# Editing a nanobody against an Aeromonas DUF3850 protein

A glutamine on a β-strand, offering both its side-chain amide and its backbone, marks this site on a DUF3850 domain-containing protein from Aeromonas. The binder is a nanobody, numbered sequentially like the target. All structures and binding effects here come from computation, not experiment.

Target sequence: MIHELKIAPCYFSAVESGEKTFEIRDNRDRGFQKGDLVVLKEYDRKVPIESFRFTGKQITKVITYVTNYEQQPGFVVFAMADPDQISKEHAV

Starting nanobody: QVQLQESGGGLVQAGGSLRLSCAASGSNVSSYVVGWYRQAPGKQRELVAVIAGRRTAYADSVKGRFTISRDNAKNTVYLQMDSLRPEDTAVYYCNANDRRRGSVAYWGQGTQVTVSS

Computed backbone of the complex, before any changes:
Amino acid sequence: MIHELKIAPCYFSAVESGEKTFEIRDNRDRGFQKGDLVVLKEYDRKVPIESFRFTGKQITKVITYVTNYEQQPGFVVFAMADPDQISKEHAV
Amino acid sequence: QVQLQESGGGLVQAGGSLRLSCAASGSNVSSYVVGWYRQAPGKQRELVAVIAGRRTAYADSVKGRFTISRDNAKNTVYLQMDSLRPEDTAVYYCNANDRRRGSVAYWGQGTQVTVSS
Repeated sequence: MIHELKIAPCYFSAVESGEKTFEIRDNRDRGFQKGDLVVLKEYDRKVPIESFRFTGKQITKVITYVTNYEQQPGFVVFAMADPDQISKEHAV
Repeated sequence: QVQLQESGGGLVQAGGSLRLSCAASGSNVSSYVVGWYRQAPGKQRELVAVIAGRRTAYADSVKGRFTISRDNAKNTVYLQMDSLRPEDTAVYYCNANDRRRGSVAYWGQGTQVTVSS
């Protein structure tokens, strides 16, 4: 499954740096599961014209773990990591 | 930076197949997450397939009919489209993003796919 998600610039920066390795999201209409790909699209709500809110930056992660423990109903926390790199398949 | 060129679009009858190519130059395509998007007239651009390292994923609308793949020797990502339907008619774009870092996406110019009934 592919999930496209909007993410505010401050959280995008934290994901990009590796500090933020998780997301907390409403899962009532998404079905986030381990192994799904997530495309995080940087989206600046401070920009008044909606068509300019997407900055053009994005980053793709793979979901590695999902839990709803201690969350409000319908919400999950999922962990995410960089996708596998194809170059491992060519290593000897 | 990477430059992308799509090819392989055209006119095909419903039930037919096409193979789109996204040829990369300037950088190894394997260092990128590559996505195929499509945009039909009057609709928003839709992500249909992604290849990221060894992983692939598909939109529900194309799952089981479309296959994304990568040939590192040719520096090219493919979209094999089988069992085509009129609703698959769109301009298809590939894009590439750095595998580990956020970056502005590199986009190709697009290739037209038209599926006649």

Initially, the binder's CDR3 loop lies along target Gln58, while its CDR2 covers a hydrophobic patch around target Ile2 and Leu37. Each variant is compared with the parent, the best design so far.

## 1. S103N

Binder Ser103, in CDR3, pairs backbone to backbone with target Gln58. What does a longer amide side chain do here?

Result: Predicted affinity rises, and S103N is kept. Asn103 retains the pairing, rests against target Phe12 and Ile59, and hydrogen-bonds to target Glu16. Binder Asn95 also gains a bond to target Gln58. The extra reach probably lets one residue engage both helix and strand.

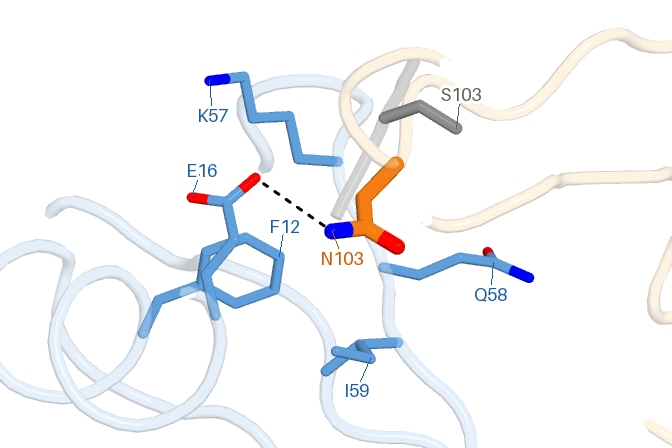
S103N, old side chain gray and new orange, with target Phe12, Glu16, Gln58 and Ile59 in blue. Here and below, any dashes link polar atoms that lie close in one sampled model; only those that persist from model to model count as bonds in the text.

## 2. N95T + N103H

In CDR3, binder Asn95 bonds to target Gln58, while Asn103 touches target Phe12, Glu16, Gln58 and Ile59. How do threonine and histidine compare?

Result: The variant is predicted to bind worse. Thr95 has no lasting contact, and His103 only grazes target Gly56, Lys57 and Gln58. Both positions lose their hydrogen bonds, so either edit could be responsible.

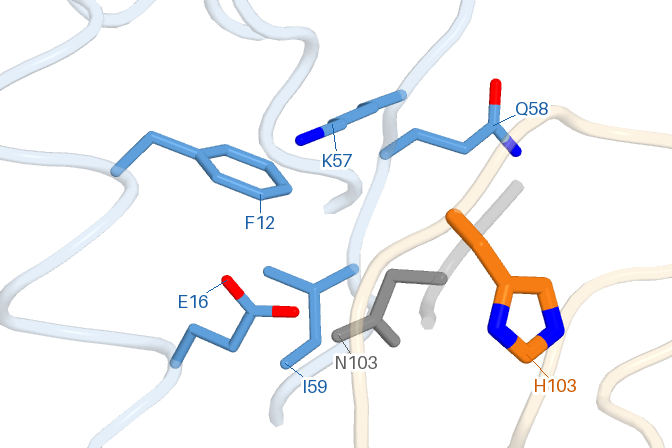
N103H with target Phe12, Glu16, Gln58 and Ile59.

## 3. G53R + R99Q

Binder Gly53, in CDR2, has no steady contact, and Arg99, in CDR3, merely brushes target Asp82. What happens with arginine and glutamine in their places?

Result: The predicted effect is positive, and both edits join the parent. Arg53 lies against target Asp84 and bonds to it through the binder's backbone. Gln99 contacts target Ile59 and Thr60, bonding to the threonine's side chain and backbone. Both positions now engage the target, so the credit cannot be divided.

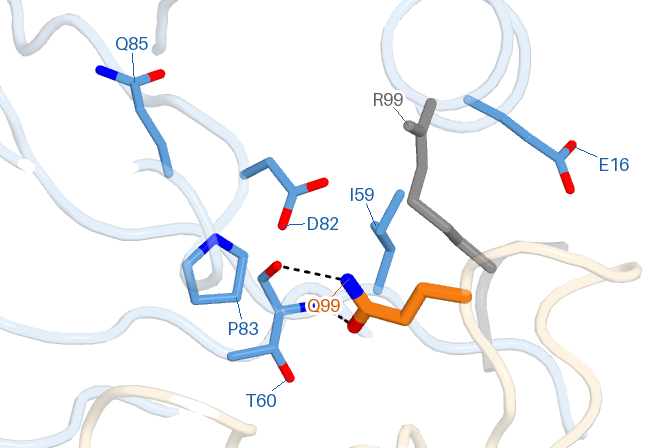
R99Q with target Ile59, Thr60 and Asp82.

## 4. R54Y + A105N

Binder Arg54, in CDR2, touches target Asp84 and Ile86 and bonds to the Asp84 backbone. Binder Ala105, in CDR3, pairs with the backbone of target Gly56 and touches Gln58. What do tyrosine and asparagine bring?

Result: Predicted affinity falls sharply. The variant cannot be placed reliably on the target, so contacts offer no explanation.

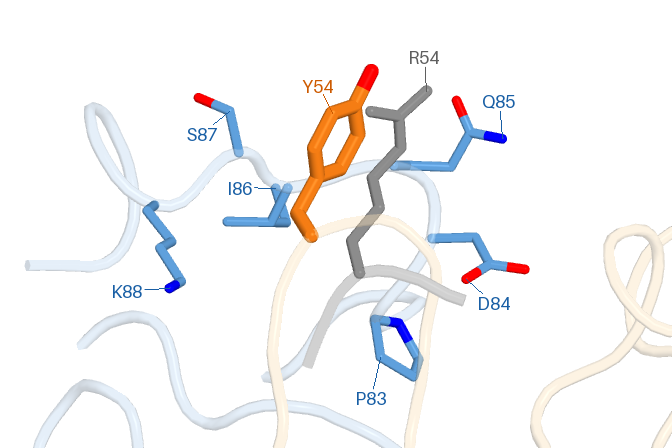
R54Y with target Asp84, Ile86 and Ser87.

## 5. V50N

Binder Val50, in CDR2, sits against target Ile2 and Leu37. How does a polar residue of similar size fare?

Result: The edit is predicted to be very harmful. Asn50 still touches target Ile2 but loses Leu37. An amide probably pays to shed its water here, with no hydrogen-bond partner among these greasy side chains to repay it.

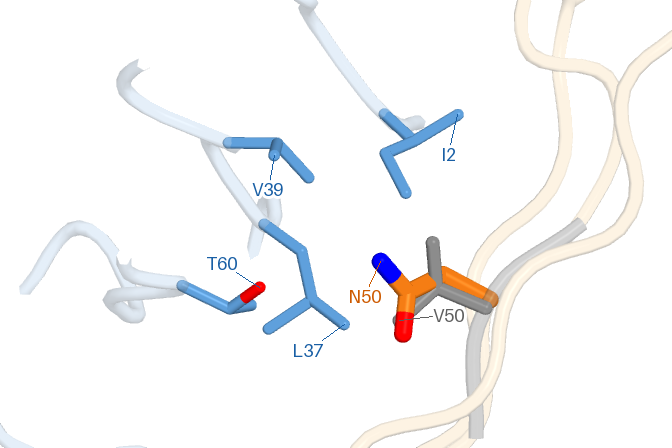
V50N with target Ile2, Leu37 and Val39.

## 6. V33S + V104I

Binder Val33, in CDR1, rests on target Thr60, and Val104, in CDR3, skims target Gly56 and Lys57. What follows from serine at the first and isoleucine at the second?

Result: Predicted affinity decreases steeply, although Ser33 bonds to target Thr60 and Ile104 leans on target Lys57. CDR2 loses contacts with target Ile2, Asp84 and Ile86, suggesting that these local gains come with a poorer overall fit.

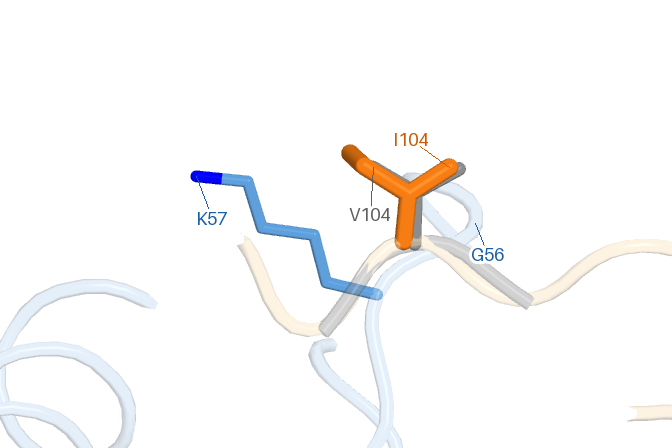
V104I with target Gly56 and Lys57.

## 7. Y58I + N103L

Binder Tyr58, in CDR2, pairs with the backbone of target Ile2, and Asn103 bonds to target Glu16 beside Phe12 and Ile59. How do aliphatic replacements behave?

Result: The predicted effect is negative. Ile58 only brushes target Met1 and Ile2. Leu103 keeps the packing and the backbone pairing with target Gln58, but its side chain cannot bond to Glu16. That lost bond or the lost ring may be the cost.

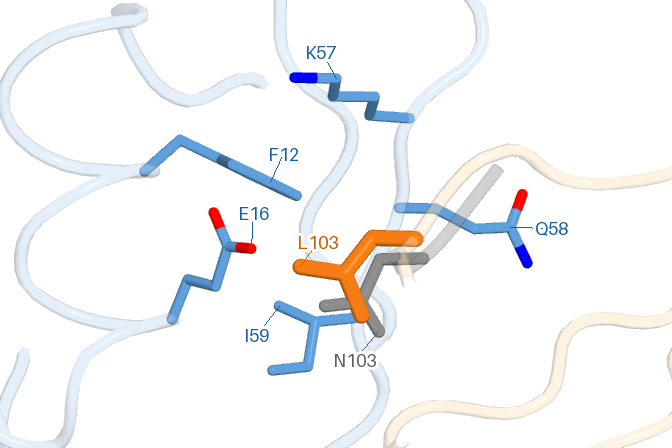
N103L with target Phe12, Glu16, Gln58 and Ile59.

## 8. A59P

Binder Ala59, in CDR2, makes only glancing contact with target Ile2. What does proline change?

Result: The variant is predicted to bind worse. Pro59 is just as peripheral, but binder Tyr58 loses its pairing with target Ile2, and binder Val50 loses target Leu37. Proline's constrained backbone may distort this stretch of the nanobody.

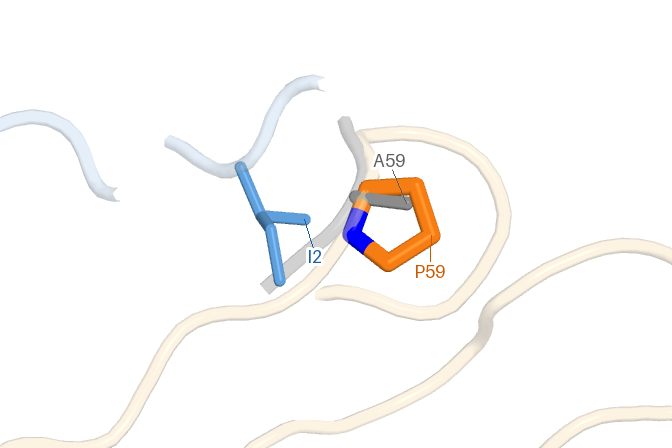
A59P with target Ile2.

## 9. Y58V + N97R

Binder Tyr58 pairs with target Ile2, and binder Asn97, in CDR3, bonds to the backbone of target Gln58. What do valine and arginine do instead?

Result: Predicted affinity falls. Val58 hardly reaches target Met1 and Ile2, while Arg97 lies along target Gln58 and bonds to the Gly56 backbone. The binder's framework loses contact with target Val39 and Lys41. The missing ring or arginine's bulk could be at fault.

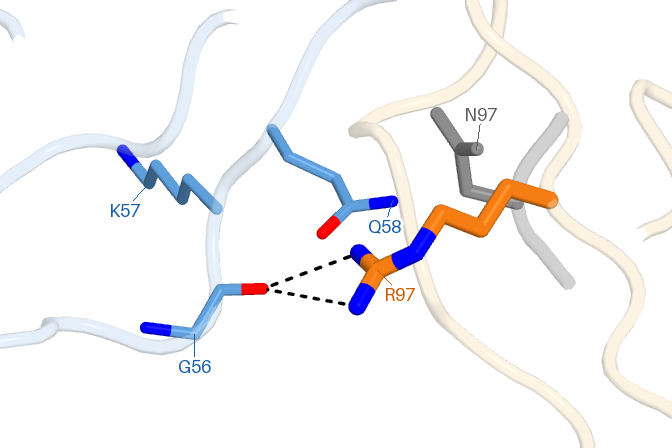
N97R with target Gly56, Lys57 and Gln58.

## 10. R53S + R55L

In CDR2, binder Arg53 engages target Asp84, while Arg55 touches target Leu37, Val62 and Pro83 and bonds to the Pro83 backbone. What is the effect of removing both charges?

Result: The pair is predicted to be harmless but no improvement, so the parent stays. Ser53 bonds to target Asp84 and Ser87, and Leu55 nestles against target Val62, Pro83 and Ile86. The new contacts seem to offset those lost.

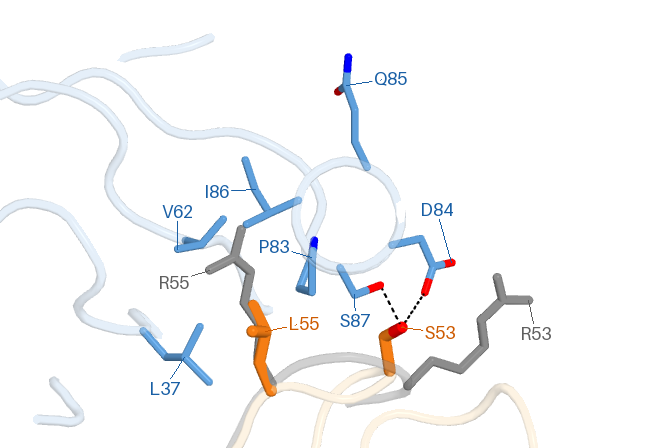
R53S + R55L with target Val62, Pro83, Asp84, Ile86 and Ser87.

## 11. R54F + N95E

Binder Arg54 touches target Ile86 and bonds to the Asp84 backbone, while binder Asn95 bonds to target Gln58. How do phenylalanine and glutamate serve?

Result: Predicted affinity decreases. Glu95 preserves its bond, but Phe54, lying against target Asp84 and Ser87, forms none and loses Ile86. Both edits also make the binder more negative, which may suit the acidic Asp84 poorly.

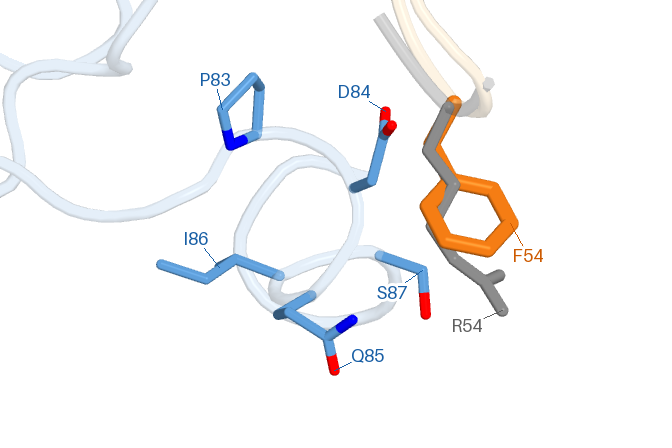
R54F with target Asp84, Ile86 and Ser87.

## 12. N95S + Q99F

Binder Asn95 bonds to target Gln58, and binder Gln99 bonds to target Thr60 beside Ile59. What if these amides become serine and phenylalanine?

Result: The variant is predicted to bind much worse, and its position on the target is uncertain. Losing the amides' hydrogen bonds is a plausible cause, but no dependable contacts confirm it.

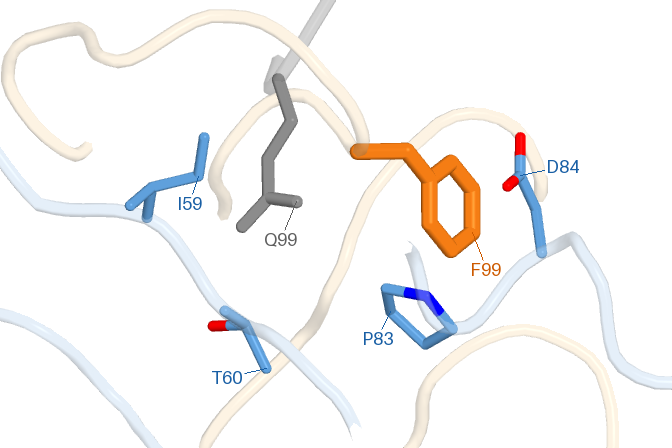
Q99F with target Ile59 and Thr60.

## 13. R55F

Binder Arg55 lies across target Leu37, Val62 and Pro83 and bonds to the Pro83 backbone. How does an aromatic ring compare?

Result: The edit is predicted to be harmful. Phe55 keeps the packing but loses the bond, and neighboring binder residues let go of target Ile2 and Ile86. Leu55 also lacked that bond in a variant with unchanged predicted affinity, so the rigid ring's fit is the likelier problem.

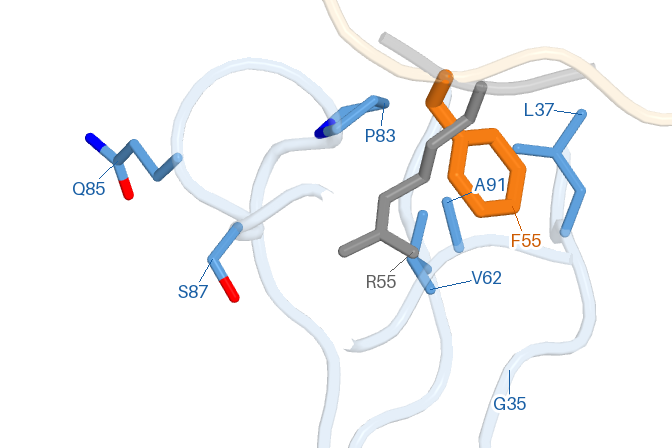
R55F with target Leu37, Val62 and Pro83.

## 14. V33G + A57V

Binder Val33 rests on target Thr60, and binder Ala57, in CDR2, meets target Ile2 and Leu37. What comes of shrinking one and enlarging the other?

Result: The predicted effect is strongly negative, and no trustworthy binding arrangement emerges. Gly33 might leave a gap, or Val57 might crowd the patch. Both variants that replace Val33 fare very poorly, though each carries another edit.

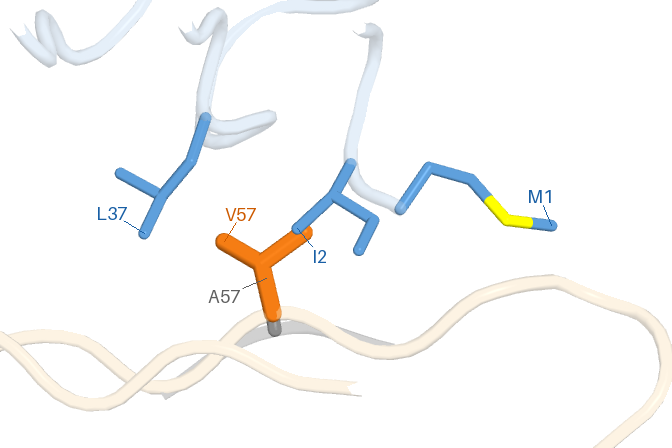
A57V, overlaid on the parent's pose, with target Met1, Ile2 and Leu37.

## 15. V50L + A105S

Binder Val50 touches target Ile2 and Leu37, while binder Ala105 pairs with target Gly56 and touches Gln58. What does slightly more bulk at each do?

Result: Predicted affinity falls. Leu50 keeps target Leu37 but loses Ile2. Ser105 retains its pairing and bonds to target Gln58, while binder Asn97 loses its own bond there. Position 50 may need valine's shape as well as its hydrophobicity, though S105 could contribute.

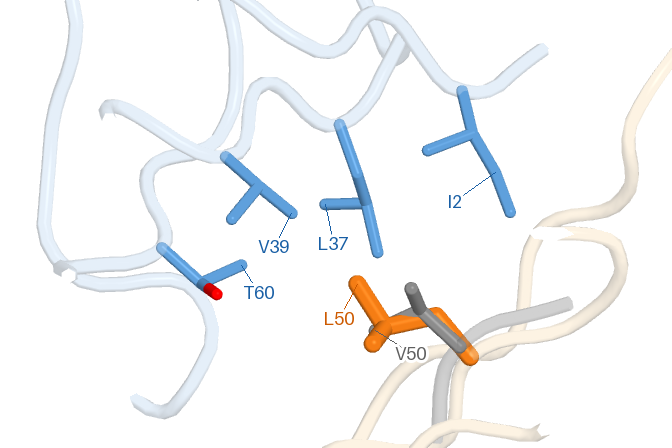
V50L with target Ile2, Leu37 and Val39.

## 16. Y58F + N97V

Binder Tyr58 pairs with target Ile2, and binder Asn97 bonds to the backbone of target Gln58. What happens when both lose their polar groups?

Result: Predicted affinity increases, and both edits are kept. Phe58 only skims target Met1 and Ile2, Val97 rests against target Gln58, and the binder's framework Tyr37 switches its bond from target Lys41 to Gln58. Compact valine may fit better here, though contacts do not clearly explain the gain. The backbone pairing with target Ile2 appears dispensable.

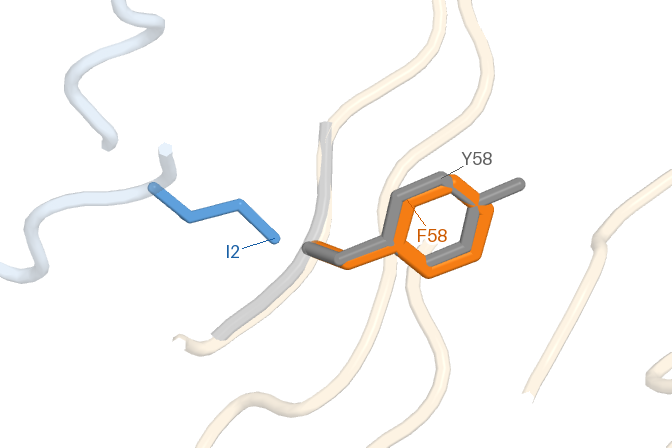
Y58F with target Ile2.

## 17. R53S + A105L

Binder Arg53 bonds through its backbone to target Asp84, and binder Ala105 meets target Gly56 and Gln58. How do serine and leucine perform?

Result: The variant is predicted to bind worse. Ser53 touches target Asp84 without bonding, and Leu105 keeps alanine's contacts. Binder Tyr37 loses target Gln58, and binder Arg54 loses its bond to target Asp84. Serine was tolerated in variant 10, which tentatively points to leucine's bulk.

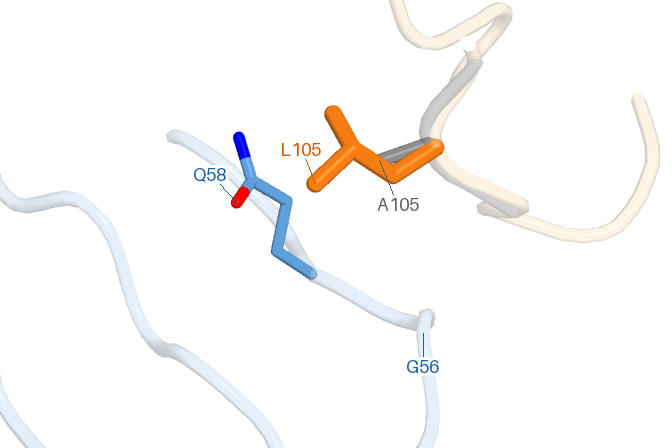
A105L with target Gly56 and Gln58.

## 18. F58S + V97T

Binder Phe58 grazes target Met1 and Ile2, and binder Val97 rests against target Gln58. What does a small hydroxyl-bearing residue do at each?

Result: The predicted effect is negative. Ser58 remains marginal, and Thr97 bonds to target Gln58, while binder Tyr37 returns from that residue to target Lys41. Every variant without a ring at binder position 58 fares worse, hinting at a structural role, although none isolates it.

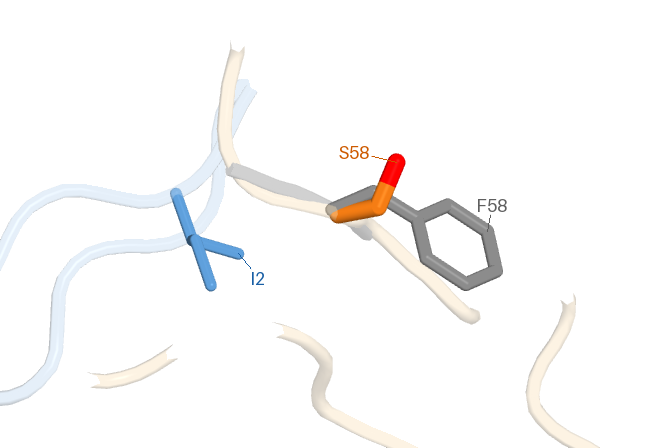
F58S with target Ile2.

## What this target wants

The best design is variant 16, carrying G53R + Y58F + N97V + R99Q + S103N. It is predicted to bind far better than the start, with a confidently modelled interface.

Final nanobody: QVQLQESGGGLVQAGGSLRLSCAASGSNVSSYVVGWYRQAPGKQRELVAVIARRRTAFADSVKGRFTISRDNAKNTVYLQMDSLRPEDTAVYYCNAVDQRRGNVAYWGQGTQVTVSS

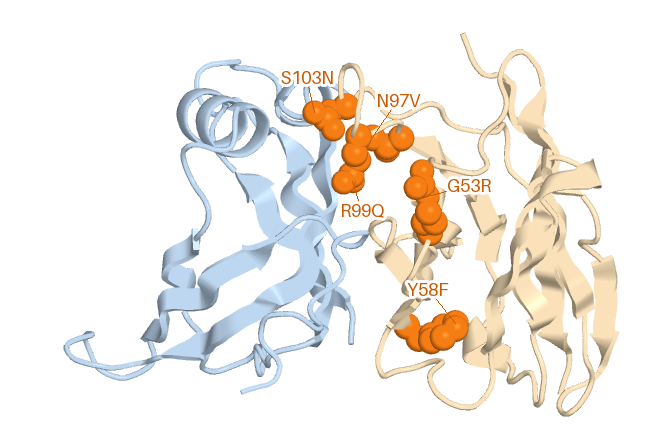
The final complex, target pale blue and binder pale orange, with side chains that differ from the start as orange spheres.

Along the target's Gln58 strand, the predictions favor backbone pairing from binder positions 103 and 105, supported by amides. Binder Asn103 reaches target Glu16, Gln99 bonds to target Thr60, and Asn95 joins Tyr37 in bonding to target Gln58. Compact nonpolar residues suit binder positions 33, 97 and 105.

At target Ile2 and Leu37, they favor the close hydrophobic fit of binder Leu47, Val50 and Ala57, with an aromatic residue nearby at 58. Toward target Pro83 and Asp84, they favor arginines at binder positions 53 to 55, though Ser53 with Leu55 is tolerated.

The clearest things to avoid, each tested alone, are binder Asn50, Phe55 and Pro59. Paired edits also caution against rings at binder position 54 and against shrinking Val33. An added hydrogen bond does not by itself ensure higher predicted affinity, since the rest of the interface must still fit.